# Designing an antibody Fv against an Imm32 family immunity protein

The target was an Imm32 family immunity protein from Stackebrandtia soli.

Target sequence: MIVLAIRYIDLDGELGLDGTFSSFVALGQLLRRGSGDMDLATADDPYPYVGSLSRIIVRQSNRKIVMRVVDGKDFEACGNMDSLRQLARNVENFAASAYGKDHLHVDYYPDHFYLDEESVSLVVRVDPALE

Starting Fv, numbered sequentially along each chain: VH: QVQLVESGGGVVQPGRSLRLSCAASGFTLRYYEMHWVRQAPGKGLEWVAVMLISGEFTDYVDSVKGRFTISRDNSKNTLYLQMNRLRAEDTAVYYCARGEVELDIRIRPYIPTGLAVWGQGTTVTVSS VL: DIQMTQSPSSLSASVGDRVTITCRASQGINNYLGWYQQKPGKAPKRLIYAASKLQSGVPSRFSGSGSGTEFTLTISSVQPEDFVTYYCLQVYSDAATFGGGTKVEIK

Co-folded model of the target and the binder:
């Protein structure tokens, strides 16, 4: 069962990425393919957030990953295949390890293995209630 | 107590098939990257195959692609290696091993750290 | 494919000697490198992970260093039980790769 959502208070700030274990596995598969998209769950009322995004898009480039919001509705991760694979492995292992307890921050820091400094920030949660 | 136990090895003729099993206990197998590693008599370690957490993504050393298939049965907590069209050069001790990760709470990536949990191995001999 | 070139393939040492083993990767692998010890007839045992972190229960005479493409395992004072074979393993790619191994022999 695939249930994945990206919600925000500020499109330029930190985004909340919530989903099931199966959804993060599917996201990992998309990232490893290096291109494509997947739909996000949306709701009429995104409370406690201000809004929600509609779709994840993955594209390739020659750079480390830039994560950004496109047209106020799509989340895009664009990077070289090696960086996309590293993000995929990180998300997959988080979802397998943090089952219901922790958050993962996907934030740029100097010398980041796979993120470019232009990236927005994510807080990633596995939500067992969505299962 | 975390443990891996391989079985299914034996002596077979070239061209035949074998299926190896790796029974896991003390942890849930589907939450880990799982590997097969082999060692021919008197030779070094050779990585053979991985099954990623998704179960859809697998990879193999070139010499076994198209002949070997890694799979798992989550209900039995068991990893398998189906070995078809066996050759003399496939003669080895076969180990299963669990992929490890580490969360660095300061910088927060889950990074792969290698293979800390190993089985005892099962011997496959391919000879006429 | 990431190739791991391990050297030397064998070496001789006396008890108490410092031993150094190197691995070179064909491309950058960050710190996704481990060192393993294998005694005859046994499964490998992990000594070092993330290039330089010591596995719990491994004696402090073992240390690792390096990042990117060049990595070193050092045994500061070799003990009788250390005369066995050592391997590096990269886990940067999904398909992992062992080095060719180094047999440490008593002189």
């Amino acid at each position: 069962m695939i249930v994945l959502a990206i919600r925000y208070i500020d499109l330029d700030g930190e985004l909340g990425l919530d989903g099931t274990f199966s959804s993060f596995v599917a996201l990992g598969q998309l990232l490893r393919r290096g291109s494509g998209d997947m739909d996000l769950a949306t709701a009429d009322d995104p409370y406690p957030y201000v809004g929600s995004l509609s779709r994840i898009i993955v594209r390739q480039s020659n750079r480390k990953i830039v994560m950004r919001v496109v047209d106020g509705k799509d989340f895009e991760a664009c990077g070289n295949m090696d960086s996309l694979r590293q993000l995929a492995r990180n998300v997959e292992n988080f979802a397998a390890s943090a089952y219901g307890k922790d958050h993962l921050h996907v934030d740029y820091y100097p010398d980041h293995f796979y993120l470019d400094e232009e990236s927005v920030s994510l807080v990633v949660r596995v939500d067992p209630a969505l299962e | 107590q975390v443990q891996l136990v391989e079985s299914g090895g034996g002596v077979v003729q070239p061209g035949r098939s074998l299926r190896l099993s790796c029974a896991a206990s003390g942890f849930t197998l589907r939450y880990y990257e799982m590997h097969w590693v082999r060692q021919a008599p008197g030779k070094g370690l050779e990585w053979v195959a991985v099954m990623l957490i998704s179960g859809e993504f697998t990879d193999y050393v070139d010499s076994v692609k198209g002949r070997f298939t890694i799979s798992r049965d989550n209900s039995k907590n068991t990893l398998y290696l189906q070995m078809n069209r066996l050759r003399a050069e496939d003669t080895a001790v076969y180990y299963c091993a669990r992929g490890e990760v580490e969360l660095d709470i300061r910088i927060r990536p889950y990074i792969p750290t290698g293979l800390a949990v190993w089985g005892q191995g099962t011997t496959v001999t391919v000879s006429s | 494919d990431i190739q791991m070139t391990q050297s030397p393939s064998s070496l001789s040492a006396s008890v108490g000697d410092r031993v150094t083993i190197t691995c070179r990767a064909s491309q950058g692998i960050n710190n996704y490198l481990g060192w393993y010890q294998q005694k005859p007839g046994k499964a490998p045992k992990r000594l070092i992970y993330a290039a330089s972190k010591l596995q719990s229960g491994v004696p402090s005479r073992f240390s690792g260093s390096g990042s990117g493409t060049e990595f070193t395992l050092t045994i500061s004072s070799v003990q009788p039980e250390d005369f066995v074979t050592y391997y590096c393993l990269q886990v940067y790619s999904d398909a992992a790769t062992f080095g060719g191994g180094t047999k440490v022999e008593i002189k």

Every structure and outcome here came from computational prediction, not from measurement.

1. With heavy-chain E56Y and V101T, computed binding went down sharply from the starting design, which remained the parent. Heavy-chain Glu56 had hydrogen-bonded to target Gln29, and heavy-chain Val101 had rested against target Asn93. The mutant could not be placed reliably on the target, so its contacts offered no explanation, and either edit could have been responsible.

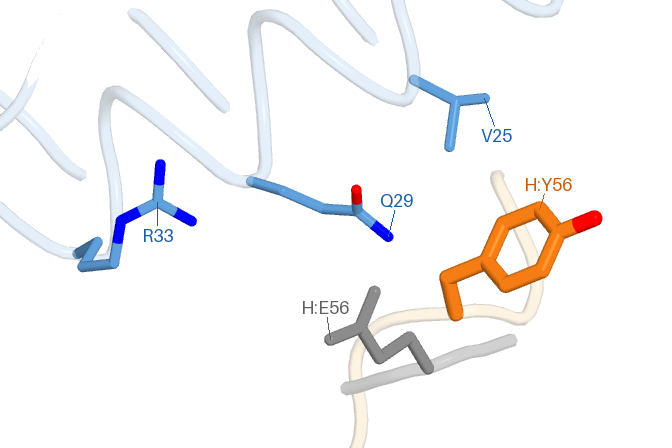
Heavy-chain E56Y is shown near target Val25, Gln29 and Arg33, with the old side chain gray, the new one orange and target residues blue. Throughout, dashed lines are the polar contacts of just the one model drawn; the text follows the consensus of the predictions, so the two can differ.

2. Heavy-chain F57D and Y110G came out ahead in the prediction and were carried forward. In CDR-H2, Phe57 had lain against target Gln29 and Arg32, whereas Asp57 sat near the like charge of target Glu92. In CDR-H3, Gly110 kept a backbone hydrogen bond to target Asn90 but gave up the tyrosine's packing against target Asn93, Phe94, Ser97 and Leu104. Neither local change explained the gain. It may have come from nearby adjustments, since heavy-chain Pro109 now met target Tyr109 and His112, and light-chain Tyr32 replaced light-chain Tyr92 in bonding to target Gln86.

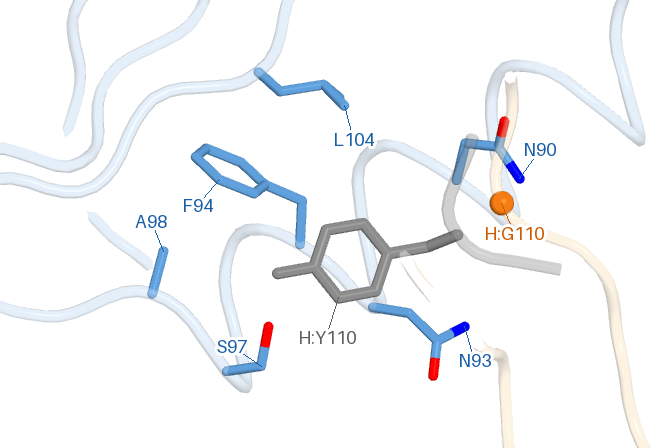
Heavy-chain Y110G is shown with target Asn90, Asn93, Phe94, Ser97 and Leu104.

3. Heavy-chain I53P and I107L gave much lower predicted affinity, and the parent was kept. Ile53 in CDR-H2 had nestled among target Phe21, Glu92, Asn93 and Ala96, while Ile107 in CDR-H3 had only grazed target Tyr109. No dependable complex emerged for the mutant. Proline may have removed useful packing or distorted CDR-H2, but its effect was not separated from the leucine's.

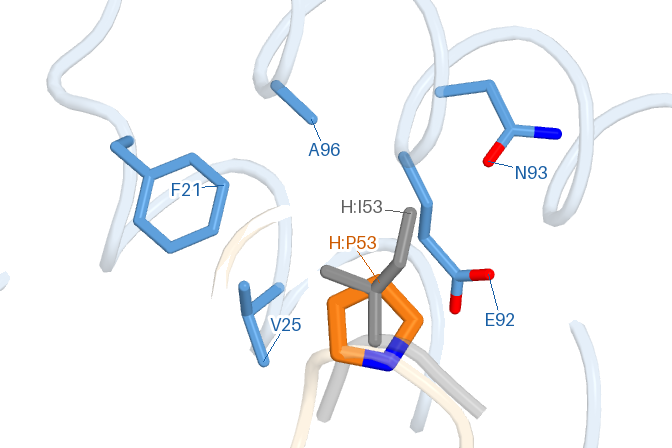
Heavy-chain I53P is shown with target Phe21, Val25, Glu92, Asn93 and Ala96.

4. The mutant carrying heavy-chain P109D and G110Y was predicted to bind better and became the parent. In CDR-H3, Pro109 had touched target Tyr109, His112 and Tyr114; Asp109 instead hydrogen-bonded to target Asn90 and Tyr114, both suitable donors for a carboxylate. The restored heavy-chain Tyr110 again covered target Asn93, Phe94, Ser97 and Leu104, with backbone hydrogen bonds to target Asn90 and Asn93. Heavy-chain Ile107 also settled against target Tyr109 and Phe113, although some other contacts with target Asn93 and Phe94 disappeared. A polar anchor beside an aromatic ring plausibly suited this surface, but neither edit could be credited alone.

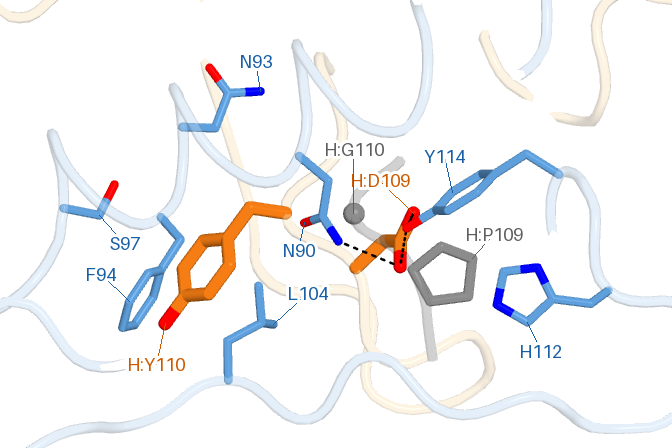
Heavy-chain P109D and G110Y are shown with target Asn90, Asn93, Phe94, Leu104 and Tyr114.

5. Computed binding went down with heavy-chain E56Y and Y110W, and neither was kept. Heavy-chain Tyr56 merely brushed target Gln29, where glutamate had made a hydrogen bond. Heavy-chain Trp110 preserved the backbone bonds and most of the tyrosine's packing but missed target Leu104, and heavy-chain Ile107 stopped packing against target Tyr109. The lost hydrogen bond, a poorer fit of the larger ring, or both could have caused the decline.

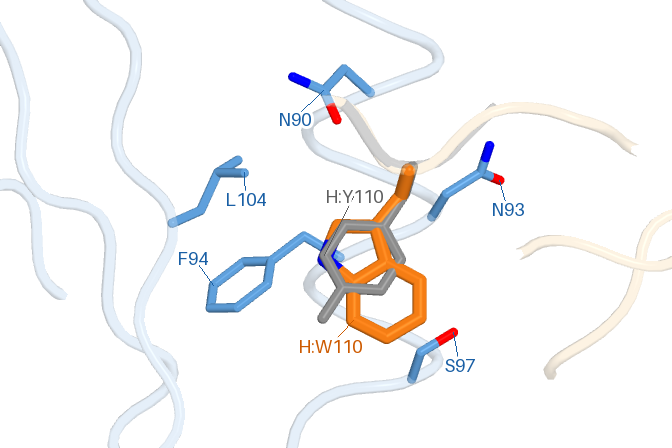
Heavy-chain Y110W is shown with target Asn90, Asn93, Phe94, Ser97 and Leu104.

6. Heavy-chain L52F and S54N, both in CDR-H2, came out far behind the parent in the prediction and were dropped. Phe52 pressed against target Arg32, which leucine had scarcely reached, and heavy-chain Asn54 kept the serine's contact with target Gln29 while adding a hydrogen bond to target Glu92. Meanwhile, target Asn93 lost its contacts with heavy-chain Tyr110 and engaged heavy-chain Glu33 and Ile53. The larger side chains may have shifted CDR-H3's seating, though the contacts did not clearly explain so large a loss.

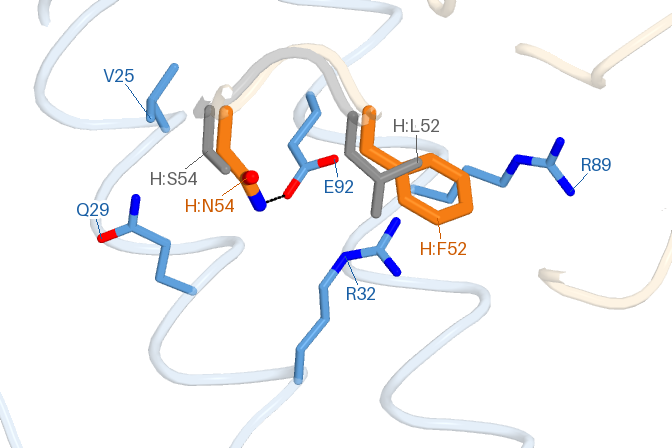
Heavy-chain L52F and S54N are shown with target Gln29, Arg32, Arg89 and Glu92.

7. With heavy-chain R30Y and Y110E, the Fv was predicted to bind far worse, so the parent stood. Arg30 in CDR-H1 had made only glancing contact with target Phe21, whereas heavy-chain Tyr110 had covered the patch around target Phe94 and Leu104. A charged glutamate would probably suit those nonpolar residues poorly. That remained an inference, because the edits came together and the mutant's position on the target was uncertain.

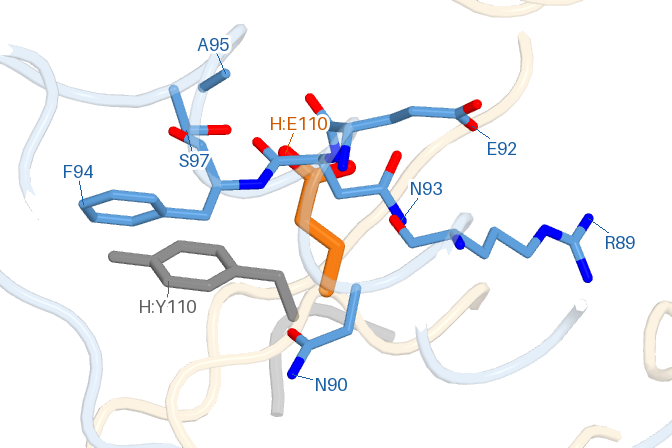
Heavy-chain Y110E, overlaid on the parent's pose, is shown with target Asn90, Glu92, Asn93, Phe94 and Ser97.

8. Heavy-chain R106L and light-chain V91D left predicted affinity essentially unchanged and were not adopted. Position 106 in CDR-H3 had no lasting target contact with either side chain. In CDR-L3, Asp91 bonded to target Arg89 through the backbone, just as valine had, and its charge produced no salt bridge. Heavy-chain Tyr110 lost its backbone bond to target Asn93 without an evident net cost.

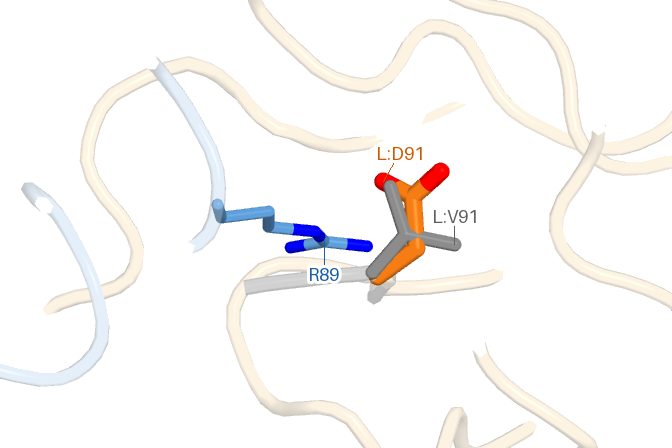
Light-chain V91D is shown with target Arg89.

9. Computed binding went up with heavy-chain I107T and light-chain D94E, making this mutant the parent. In CDR-L3, Asp94 had formed salt bridges with target Arg32 and Arg85. Glu94 kept both, added one to target Arg89, and lay against target Arg85 and Arg89. Heavy-chain Thr107 lost the isoleucine's backbone bond to target Tyr109 and only skimmed that residue and target Phe113. Glutamate's longer reach into the arginine cluster offered a plausible explanation, although no mutant isolated it.

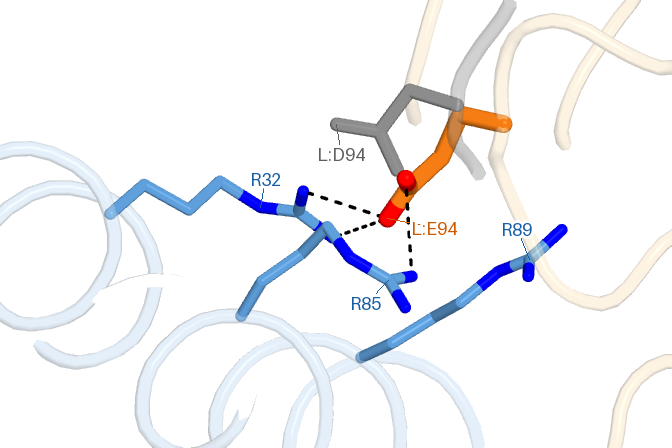
Light-chain D94E is shown with target Arg32, Arg85 and Arg89.

10. Heavy-chain E56N and T107V lowered predicted affinity and were discarded. Heavy-chain Val107 recovered the backbone bond to target Tyr109 and the packing against target Phe113. However, the shorter heavy-chain Asn56 lost the hydrogen bond to target Gln29, and heavy-chain Arg108 no longer leaned on target His105. As in mutant 5, the result was consistent with a useful role for heavy-chain Glu56.

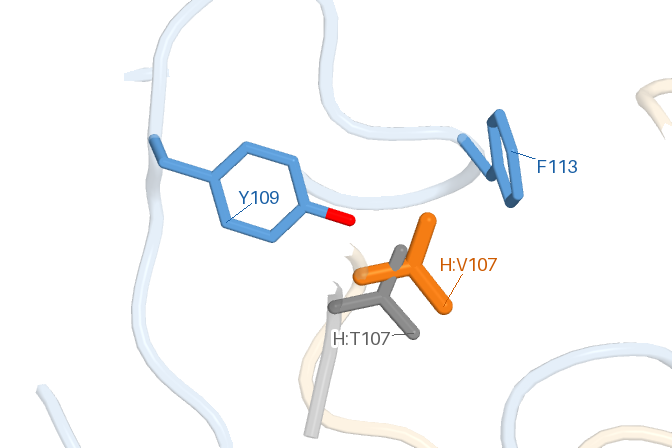
Heavy-chain T107V is shown with target Tyr109 and Phe113.

11. Heavy-chain T58K with light-chain N30L came out about level in the prediction, and the parent stayed. Neither threonine nor lysine at position 58 in CDR-H2 engaged the target consistently. Leu30 in CDR-L1 rested on target Phe113 as asparagine had, so a more hydrophobic neighbor for that ring brought no apparent benefit.

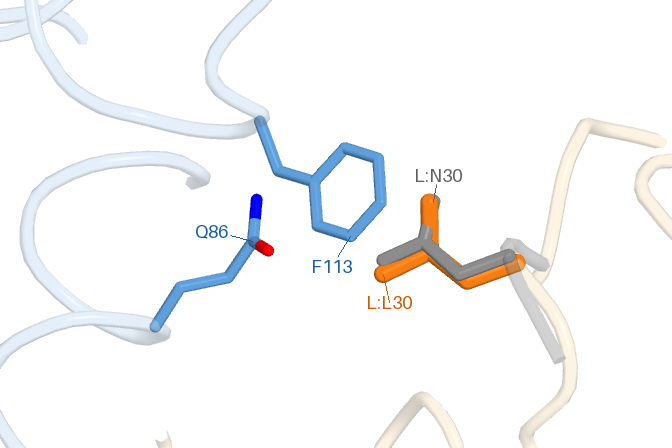
Light-chain N30L is shown with target Gln86 and Phe113.

12. Pairing heavy-chain A116D with light-chain N30L gave a mutant predicted to bind worse, which was set aside. Light-chain Leu30 again preserved the contact with target Phe113, and position 116 in CDR-H3 had no stable target contact before or after. The contacts did not explain the drop.

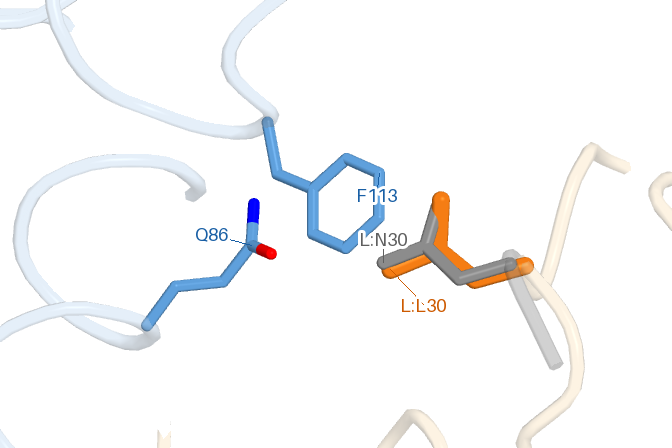
Light-chain N30L is shown beside target Gln86 and Phe113.

13. With heavy-chain I105E and A116D, computed binding held roughly steady, and the parent was retained. Neither CDR-H3 position made a persistent target contact in either design. Heavy-chain A116D and light-chain N30L had now each appeared in a neutral pair, so the loss in mutant 12 could not be assigned to either alone.

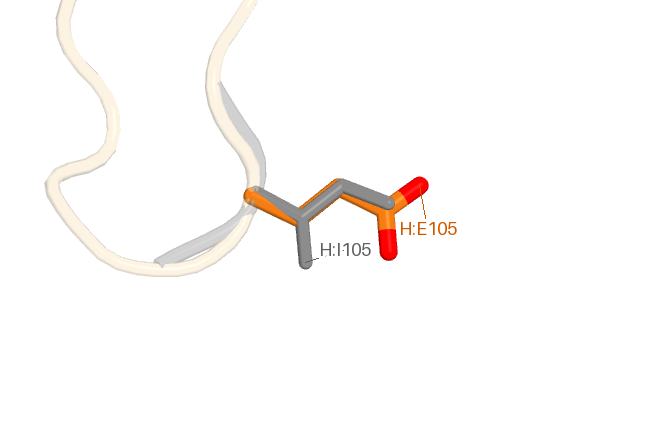
Heavy-chain I105E is shown with no target residue close enough to draw.

14. Heavy-chain P112E and light-chain V91Y came out behind in the prediction and were not carried forward. In CDR-H3, Glu112 kept the proline's packing against target Arg89, adding a salt bridge to it and a hydrogen bond to target Asn93. Light-chain Tyr91 retained the backbone bond to target Arg89, but neighboring light-chain Tyr92 lost its packing against target Gln86. Losing proline's rigidity or accommodating a bulky ring may have outweighed the new bonds.

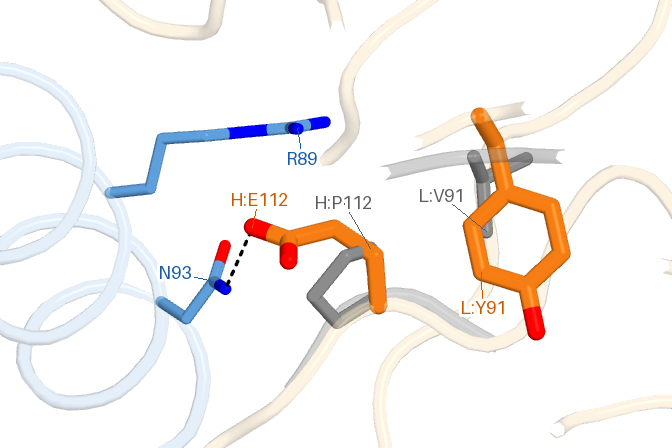
Heavy-chain P112E and light-chain V91Y are shown with target Arg89 and Asn93.

The best design was mutant 9, which had a confidently modelled interface and much higher predicted affinity than the start. It carried heavy-chain F57D, I107T and P109D and light-chain D94E, with heavy-chain Tyr110 restored.

Final sequence: VH: QVQLVESGGGVVQPGRSLRLSCAASGFTLRYYEMHWVRQAPGKGLEWVAVMLISGEDTDYVDSVKGRFTISRDNSKNTLYLQMNRLRAEDTAVYYCARGEVELDIRTRDYIPTGLAVWGQGTTVTVSS VL: DIQMTQSPSSLSASVGDRVTITCRASQGINNYLGWYQQKPGKAPKRLIYAASKLQSGVPSRFSGSGSGTEFTLTISSVQPEDFVTYYCLQVYSEAATFGGGTKVEIK

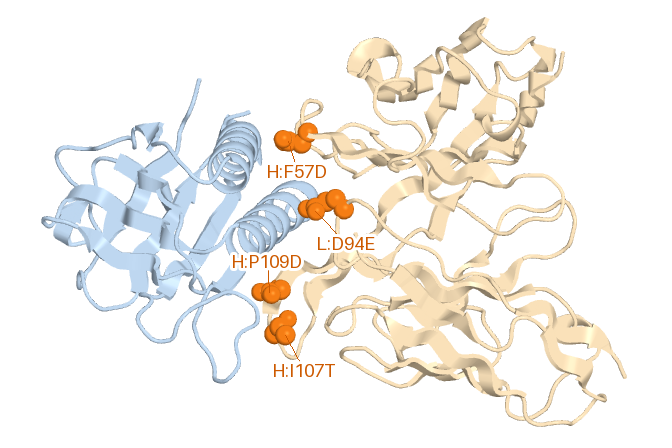
The final complex is shown with the target pale blue, the binder pale orange and side chains differing from the start as orange spheres.

Overall, the predictions favored acidic side chains facing the target's arginines: light-chain Glu94 reaching target Arg32, Arg85 and Arg89, and heavy-chain Glu33 pairing with target Arg89. In CDR-H3 they favored a hydrogen-bond acceptor, Asp109, for target Asn90 and Tyr114, beside heavy-chain Tyr110 over target Phe94 and Leu104, although glycine there also appeared in an improved mutant. Heavy-chain Ile53 and Tyr31 supplied nonpolar packing against target Phe21, heavy-chain Glu56 bonded to target Gln29, and light-chain Tyr92 bonded to target Asp82 and Gln86.

The predictions disfavored pairs that replaced heavy-chain Glu56, enlarged heavy-chain positions 52 and 54, put proline at heavy-chain 53, or put glutamate or tryptophan at heavy-chain 110. They also preferred heavy-chain Pro112 with light-chain Val91 to glutamate with tyrosine, despite the extra salt bridge. Because every edit had a partner, these preferences were firmer for combinations than for single residues.